A nanobody against ferrous iron transport protein A

The target is ferrous iron transport protein A, a small bacterial protein involved in iron uptake. The site the nanobody addresses lies where a helix meets a stretch of beta strands, and it combines a hydrophobic patch with a border of charged side chains. All structures and binding effects described here are computed predictions, and none has been measured.

The target sequence is: MQKPCQSETCNVCQSPSTCALNTLGIGCRGNVVSVSGDSEVRRRLLEMGFCNGATVEVIRRAPLGDPIEFRLRGYHLSLRGEQAKHVTIAQT

The starting nanobody is: QLQLVESGGGLVQAGGSMRLSCAASRNIAYFLVGWHRQAPGKQRELVAKILDDITAYADSVKGRFTISRDNTKNTVYLQMNSLKVEDTAVYYCAAYDSYRGRTYWGQGTQVTVSS

Here is the predicted structure of the unmutated complex.
Amino acid sequence: MQKPCQSETCNVCQSPSTCALNTLGIGCRGNVVSVSGDSEVRRRLLEMGFCNGATVEVIRRAPLGDPIEFRLRGYHLSLRGEQAKHVTIAQT
Amino acid sequence: QLQLVESGGGLVQAGGSMRLSCAASRNIAYFLVGWHRQAPGKQRELVAKILDDITAYADSVKGRFTISRDNTKNTVYLQMNSLKVEDTAVYYCAAYDSYRGRTYWGQGTQVTVSS
């Protein structure tokens, strides 16, 4: 059973399907498949490390649900949901 | 073409605070800018980086260090709080120009945290 680490919070991305990073629940992980959006959105996200194959973990969400803190390639960063929605991940 | 000059380093007691500055010789508003550090006998490691409104931090400094930028001064800062002896290192500023595919490095500034 390929359940999310917190199935109640992670269950929008069914294995082997992909989903937007902003929909992953706290403690869940995924591998980056692609980044969408206009050229400036894509540039920012790719340069911050959201490259194909990078592993990302959802660490926490602020009380109002935004921003969302992630761990990526050994470091922590925060994105707003509107930024994170442009990152497509395959949940692991 | 692009020069980066770090400043603000020095000696500080554990638990103290210090702010590093990285002044650029020209506009770096669209560059990916990062602070790296290298302690004696260790490999250089990323400490923090900033691109537009997105910031990222190494696990070891999360919650203690804050990266920020002032584009009117072409300067990026690293505010370091709750310093530990383990934070002792030479701190380097790096700026990545994605249009040219080039990374520029500063000369480094020494930070020494005494117990």

Residues are numbered sequentially along each chain, without an antibody numbering scheme. The target helix presents E40, R43, R44, E47 and M48, while the strands contribute E69, R71 and the run from Y75 to L79, with R80 and Q83 just beyond.

In the starting model, the nanobody's CDR2 lays L51, I54 and A56 across the surface around target M48, and its D52 and D53 pair with target arginines. From CDR1 and CDR3, L32 and S98 reach target E47. The framework also takes part, with D59 and K62 forming salt bridges to target R71 and E69, respectively. Every replacement is made in the nanobody and judged against the baseline, meaning the best design up to that point.

Trial 1 makes L32H, and predicted binding is greatly reduced. The leucine in CDR1 rests against target E47, whereas the histidine variant cannot be placed on the target with confidence. A flat, polar ring may be a poor substitute for an aliphatic side chain here. The starting design remains the baseline.

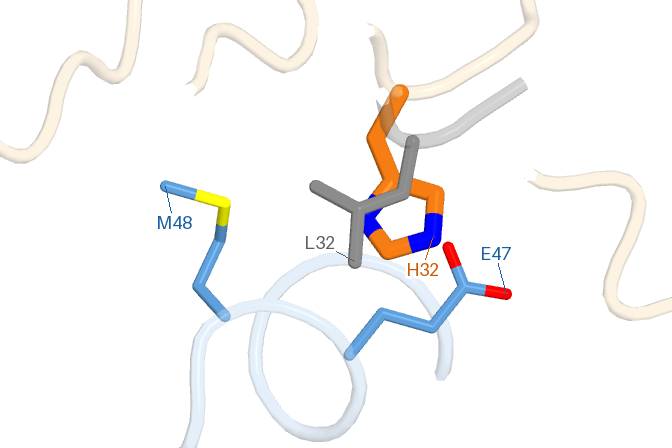
L32H is shown beside target E47 and M48, with the old side chain in gray, the new one in orange and target residues in blue. The close-ups each come from a single predicted structure, whose polar contacts are dashed; only those that persist from model to model count as bonds in the text.

In trial 2, I54T gives a far poorer predicted binder. The isoleucine in CDR2 sits against target M48 and L79, and with threonine no reliable complex emerges. Threonine keeps the beta branch but is shorter and carries a hydroxyl, so it probably covers these hydrophobic side chains less well and costs more to bury.

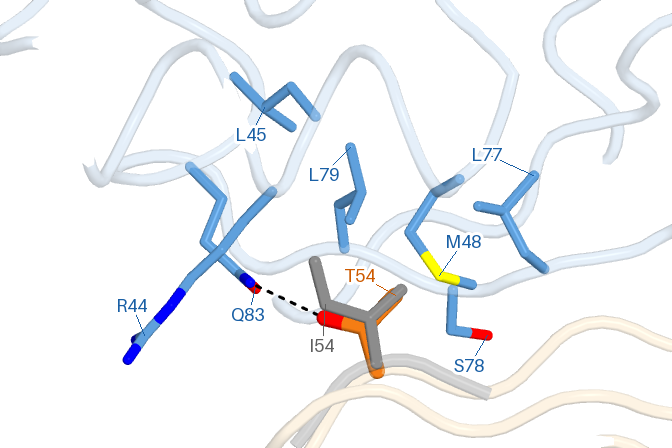
I54T is shown among target residues including R44, M48, L77 and L79.

Trial 3 tries D53K, and predicted affinity is much lower. The aspartate in CDR2 makes a salt bridge with target R80 and a hydrogen bond to Q83, while the variant's position is uncertain. The likely trouble is the charge reversal, which would put a positive group next to the arginine.

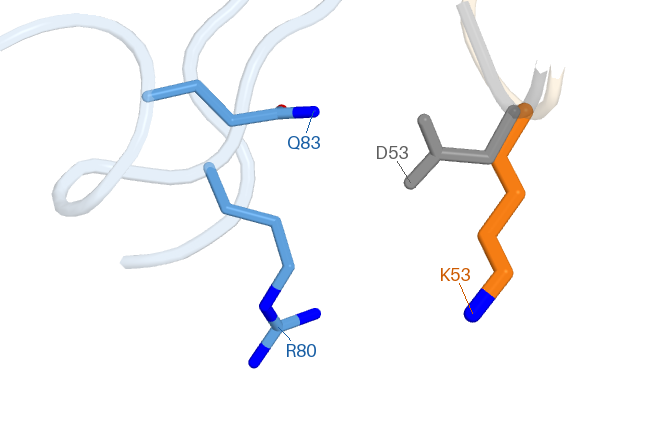
D53K is shown with target R80 and Q83.

With L51Q in trial 4, the modelled interface deteriorates severely. This CDR2 leucine lies on the target helix against R44, E47 and M48, and the glutamine variant has no dependable docking. Even charged residues have hydrocarbon stems, and together with the methionine these plausibly suit leucine better than an amide.

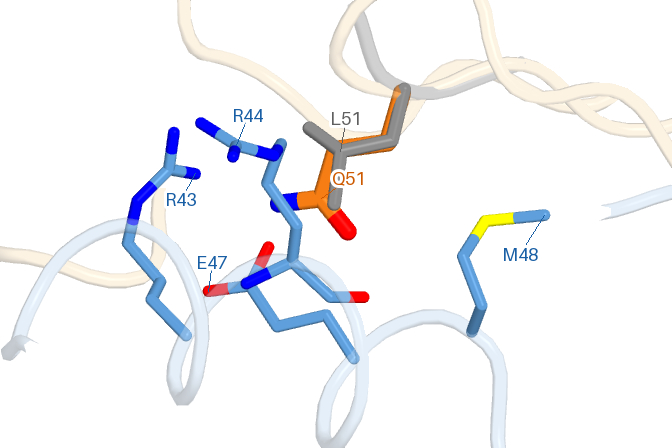
L51Q is overlaid on the earlier design's pose, with target R43, R44, E47 and M48.

Trial 5 changes the same position with L51E, which is predicted to be very harmful. Again there is no trustworthy arrangement to inspect. Glutamate could in principle pair with target R44, but it would also bring a negative charge toward E47 and give up the leucine's nonpolar contact with M48.

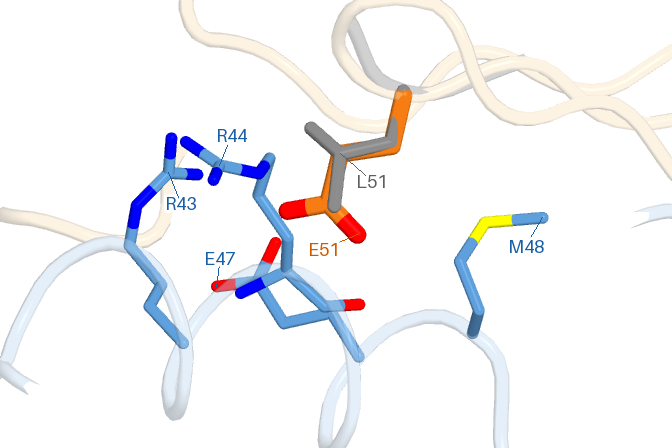
L51E is superimposed on the earlier design's pose beside target R43, R44, E47 and M48.

Trial 6 combines L32K + L51Y + D52W, and predicted binding is sharply reduced. In the baseline both leucines lean on the target helix, and binder D52 forms salt bridges with target R43 and R44. The variant cannot be docked convincingly. Crowding by the aromatic rings, loss of the acid and the new lysine charge are all possible causes, and this trial cannot separate them.

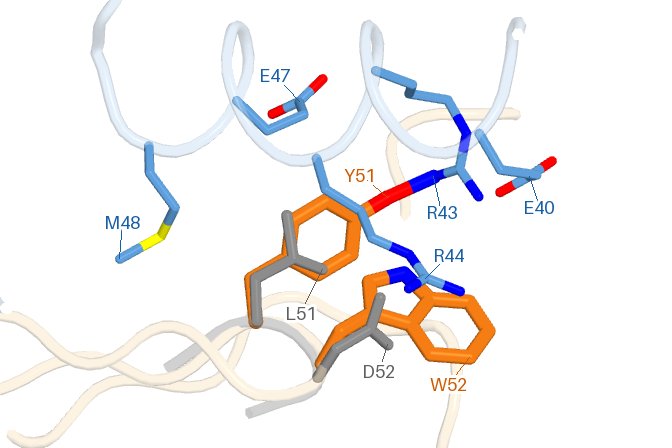
L51Y + D52W is shown against target E40, R43, R44, E47 and M48.

Trial 7, L32A, yields a poorer predicted binder. Alanine only grazes target E47, where leucine makes a fuller contact. Binder K49 also gains a hydrogen bond to the backbone of target E47 but loses its hydrogen bond and packing with Y75. The penalty is milder than for histidine, which suggests that trimming this side chain is less disruptive than introducing a polar ring.

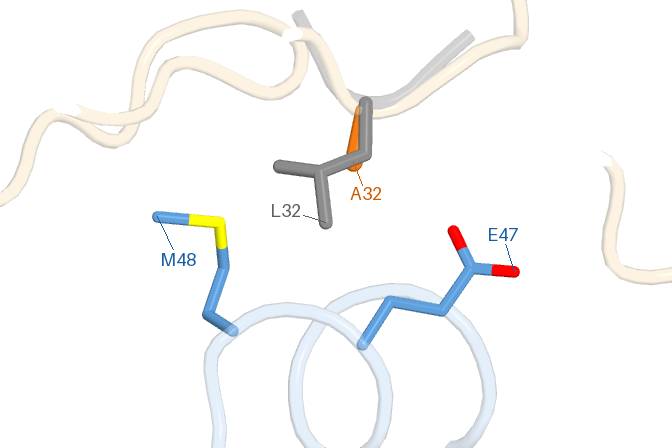
L32A is shown next to target E47 and M48.

In trial 8 the replacement is D53W, and predicted affinity is far lower. Tryptophan cannot reproduce the aspartate's charge pairing with target R80, and the prediction settles on no credible complex. Since lysine also fares badly, a small acid seems to suit the spot by target R80 and Q83, although charge and size are not tested separately. The baseline is still the starting design.

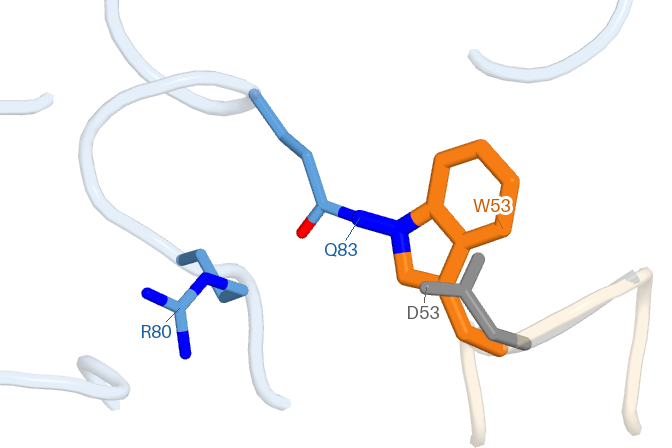
D53W is shown beside target R80 and Q83.

Trial 9 introduces A56L + A58S + S98T, and the modelled interface improves. In CDR2, A56 contacts target Y75 and L77, whereas the longer leucine spans Y75 and M48. Position 58 goes from brushing target G74 and Y75 to resting against Y75. In CDR3, T98 exchanges the serine's hydrogen bond to target E47 for one to R43, and lies against both residues.

Nearby, binder Y99 gains a hydrogen bond to target E40 and contact with R43. Binder K49 leaves target Y75 and bonds to the backbone of E47, while binder L51 loses its contact with E47. Fuller coverage of the hydrophobic patch and a closer fit of CDR3 could both contribute, but no single replacement can take the credit. All three enter the baseline.

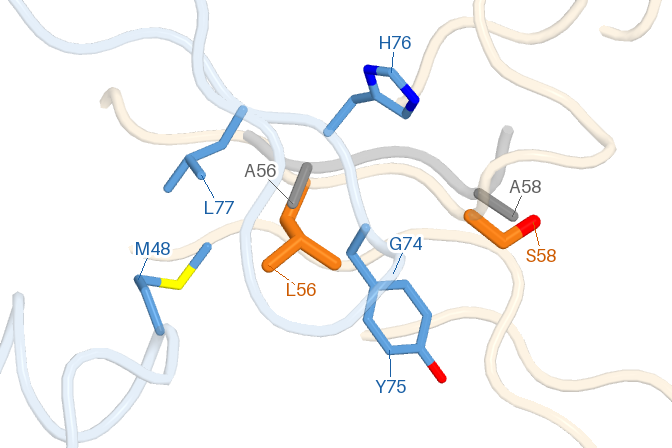
A56L + A58S is shown with target M48, G74, Y75, H76 and L77.

Trial 10 makes I54L, and predicted affinity is higher. Leucine touches the same target residues as isoleucine, M48 and L79, so the visible gains lie elsewhere. Binder L51 returns to target E47, binder D52 pairs with target R43 as it does in the starting model, and binder D59 gains a main-chain hydrogen bond with target G74. Moving the branch one carbon outward may let CDR2 seat more comfortably while staying hydrophobic, unlike threonine. I54L is carried forward.

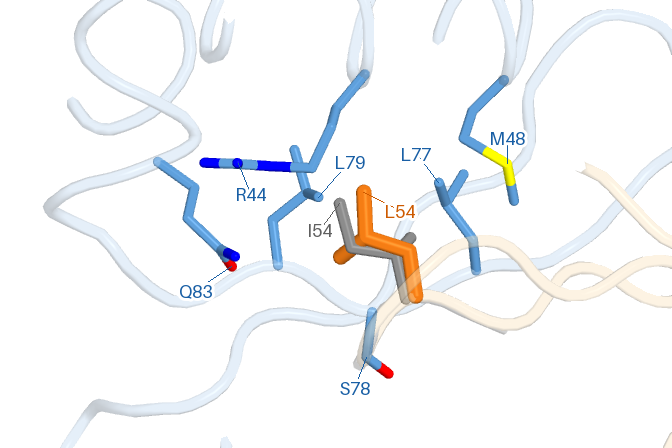
I54L is shown amid target residues including R44, M48, L77 and L79.

Trial 11 introduces L32R, and the modelled interface deteriorates badly. In this baseline the leucine only skims target E47 and M48, yet the arginine variant has no reliable placement. A nearby glutamate is evidently not enough to make a positive charge welcome, perhaps because the position has little room for a long, strongly hydrated side chain.

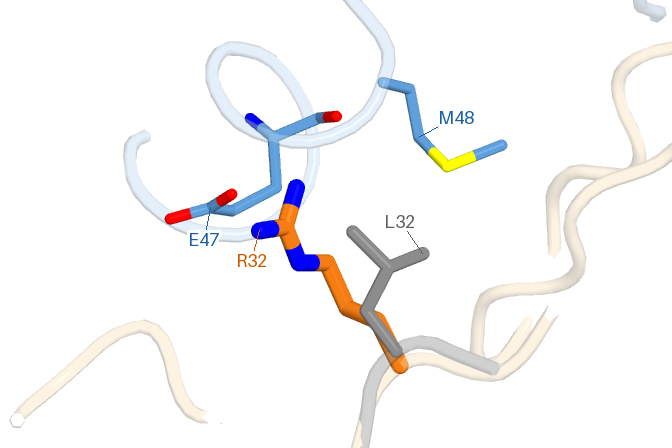
L32R is laid over the earlier design's pose, with target E47 and M48.

L51D, in trial 12, makes a much poorer predicted binder. The baseline leucine lies against target R44 and E47, and with aspartate the docking becomes uncertain. Glutamine, glutamate and aspartate now all point the same way, suggesting that this position needs nonpolar contact even though its neighbours carry charges.

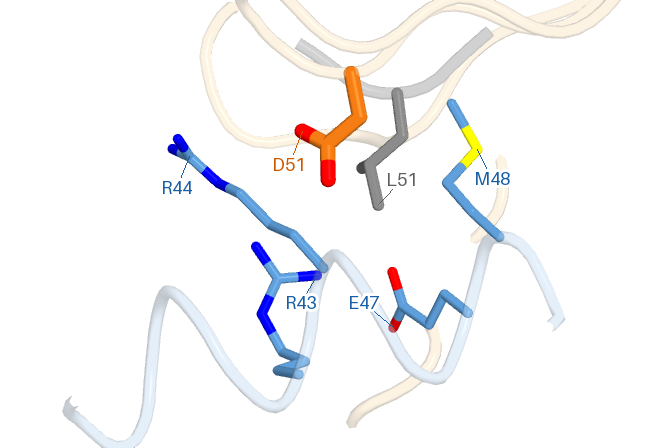
L51D is shown facing target R43, R44, E47 and M48.

Trial 13 tests Y99R, and predicted binding is essentially unchanged. The CDR3 tyrosine hydrogen bonds to target E40 and leans on R43, while arginine finds no lasting partner. Binder T98 loses its hydrogen bond to target R43, and binder K62 loses both its salt bridge with target E69 and its unfavorable closeness to R60. These contacts may be worth little on balance, though they do not clearly explain the result. The baseline keeps Y99.

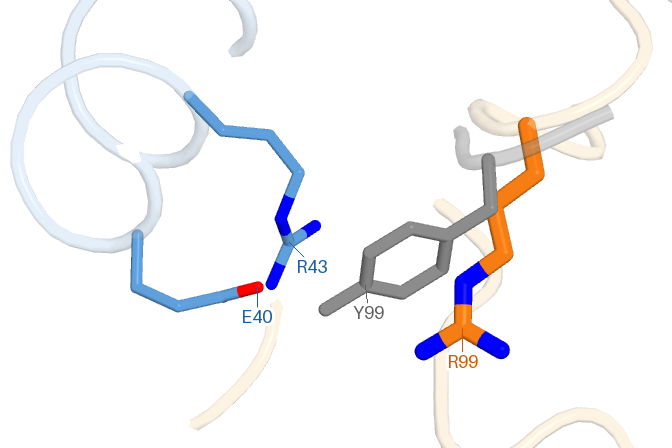
Y99R is shown with target E40 and R43.

In trial 14, Y96D is predicted to be essentially harmless, with no clear gain. This CDR3 tyrosine makes only glancing contact with target E47, and aspartate makes no consistent contact at all. The salt bridge from binder D52 to target R43 disappears without an evident net cost. The replacement is not kept.

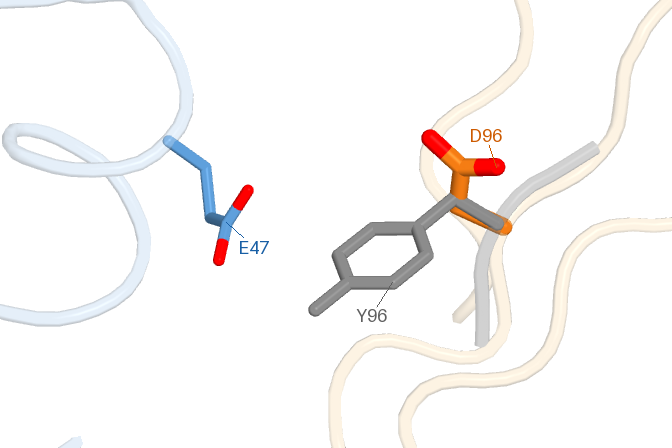
Y96D is shown near target E47.

With L56D in trial 15, predicted affinity is far lower. The CDR2 leucine rests against target M48 and Y75, whereas the aspartate variant finds no convincing position on the target. Aspartate probably forfeits that hydrophobic contact and would have to shed water to bury its charge against the methionine and the aromatic ring. L56 stays in the baseline.

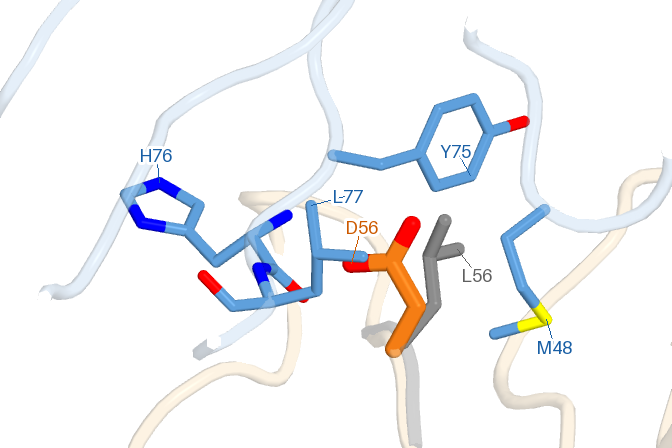
L56D is overlaid on the earlier design's pose, with target M48, Y75, H76 and L77.

Trial 16 makes Y96S, and predicted binding is improved. Serine gives up the tyrosine's marginal contact with target E47 and forms no persistent one of its own, so the contacts do not explain the gain. A small neutral residue might help CDR3 settle in a way that charged aspartate does not, but that is conjecture. Y96S is kept.

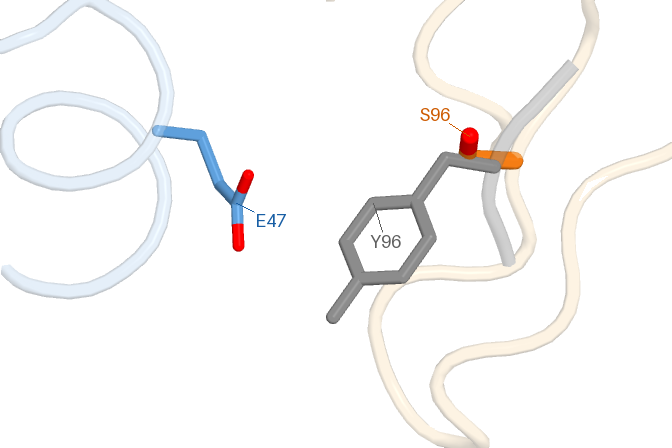
Y96S is shown near target E47.

The best design overall therefore carries I54L + A56L + A58S + Y96S + S98T. It is a far better predicted binder than the starting nanobody, and its interface is modelled with confidence.

Its sequence is: QLQLVESGGGLVQAGGSMRLSCAASRNIAYFLVGWHRQAPGKQRELVAKILDDLTLYSDSVKGRFTISRDNTKNTVYLQMNSLKVEDTAVYYCAASDTYRGRTYWGQGTQVTVSS

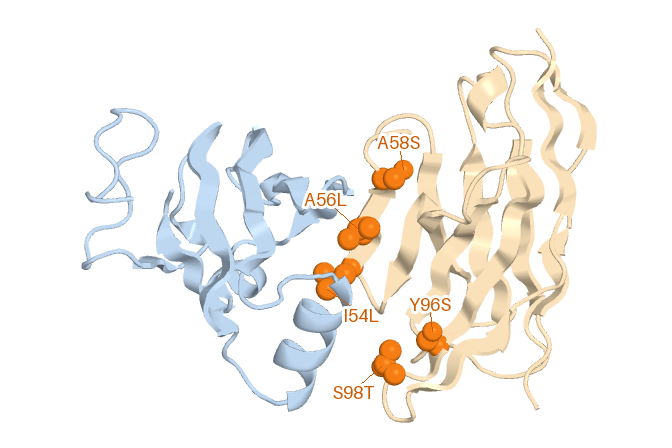
The whole final complex is shown with the target in pale blue, the binder in pale orange and the side chains that differ from the start as orange spheres.

Above all, the predictions favor an aliphatic CDR2 surface over target M48 and its surroundings. Binder L51 covers target R44 and E47, binder L54 covers R44, M48 and L79, and binder L56 bridges M48 and Y75. Leucine is also the best of the residues tried at binder position 32, despite its light contact. Around this core the models favor keeping aspartate at 53, which in the final complex hydrogen bonds to target Q83. They also retain the salt bridges from binder D52, D59 and K62 to target R44, R71 and E69, respectively, and the main-chain bond from binder Y57 to target H76, although none of these binder residues is tested alone.

At the edges, the predictions favor serine at binder position 96 and, as a group with L56, serine at 58 and threonine at 98. Position 99 accepts tyrosine or arginine about equally. What they disfavor is a polar or charged side chain at 32, 51, 54 or 56, a truncation at 32, and a basic or bulky residue at 53. On this target, a nearby opposite charge is a poor reason to give up a hydrophobic contact.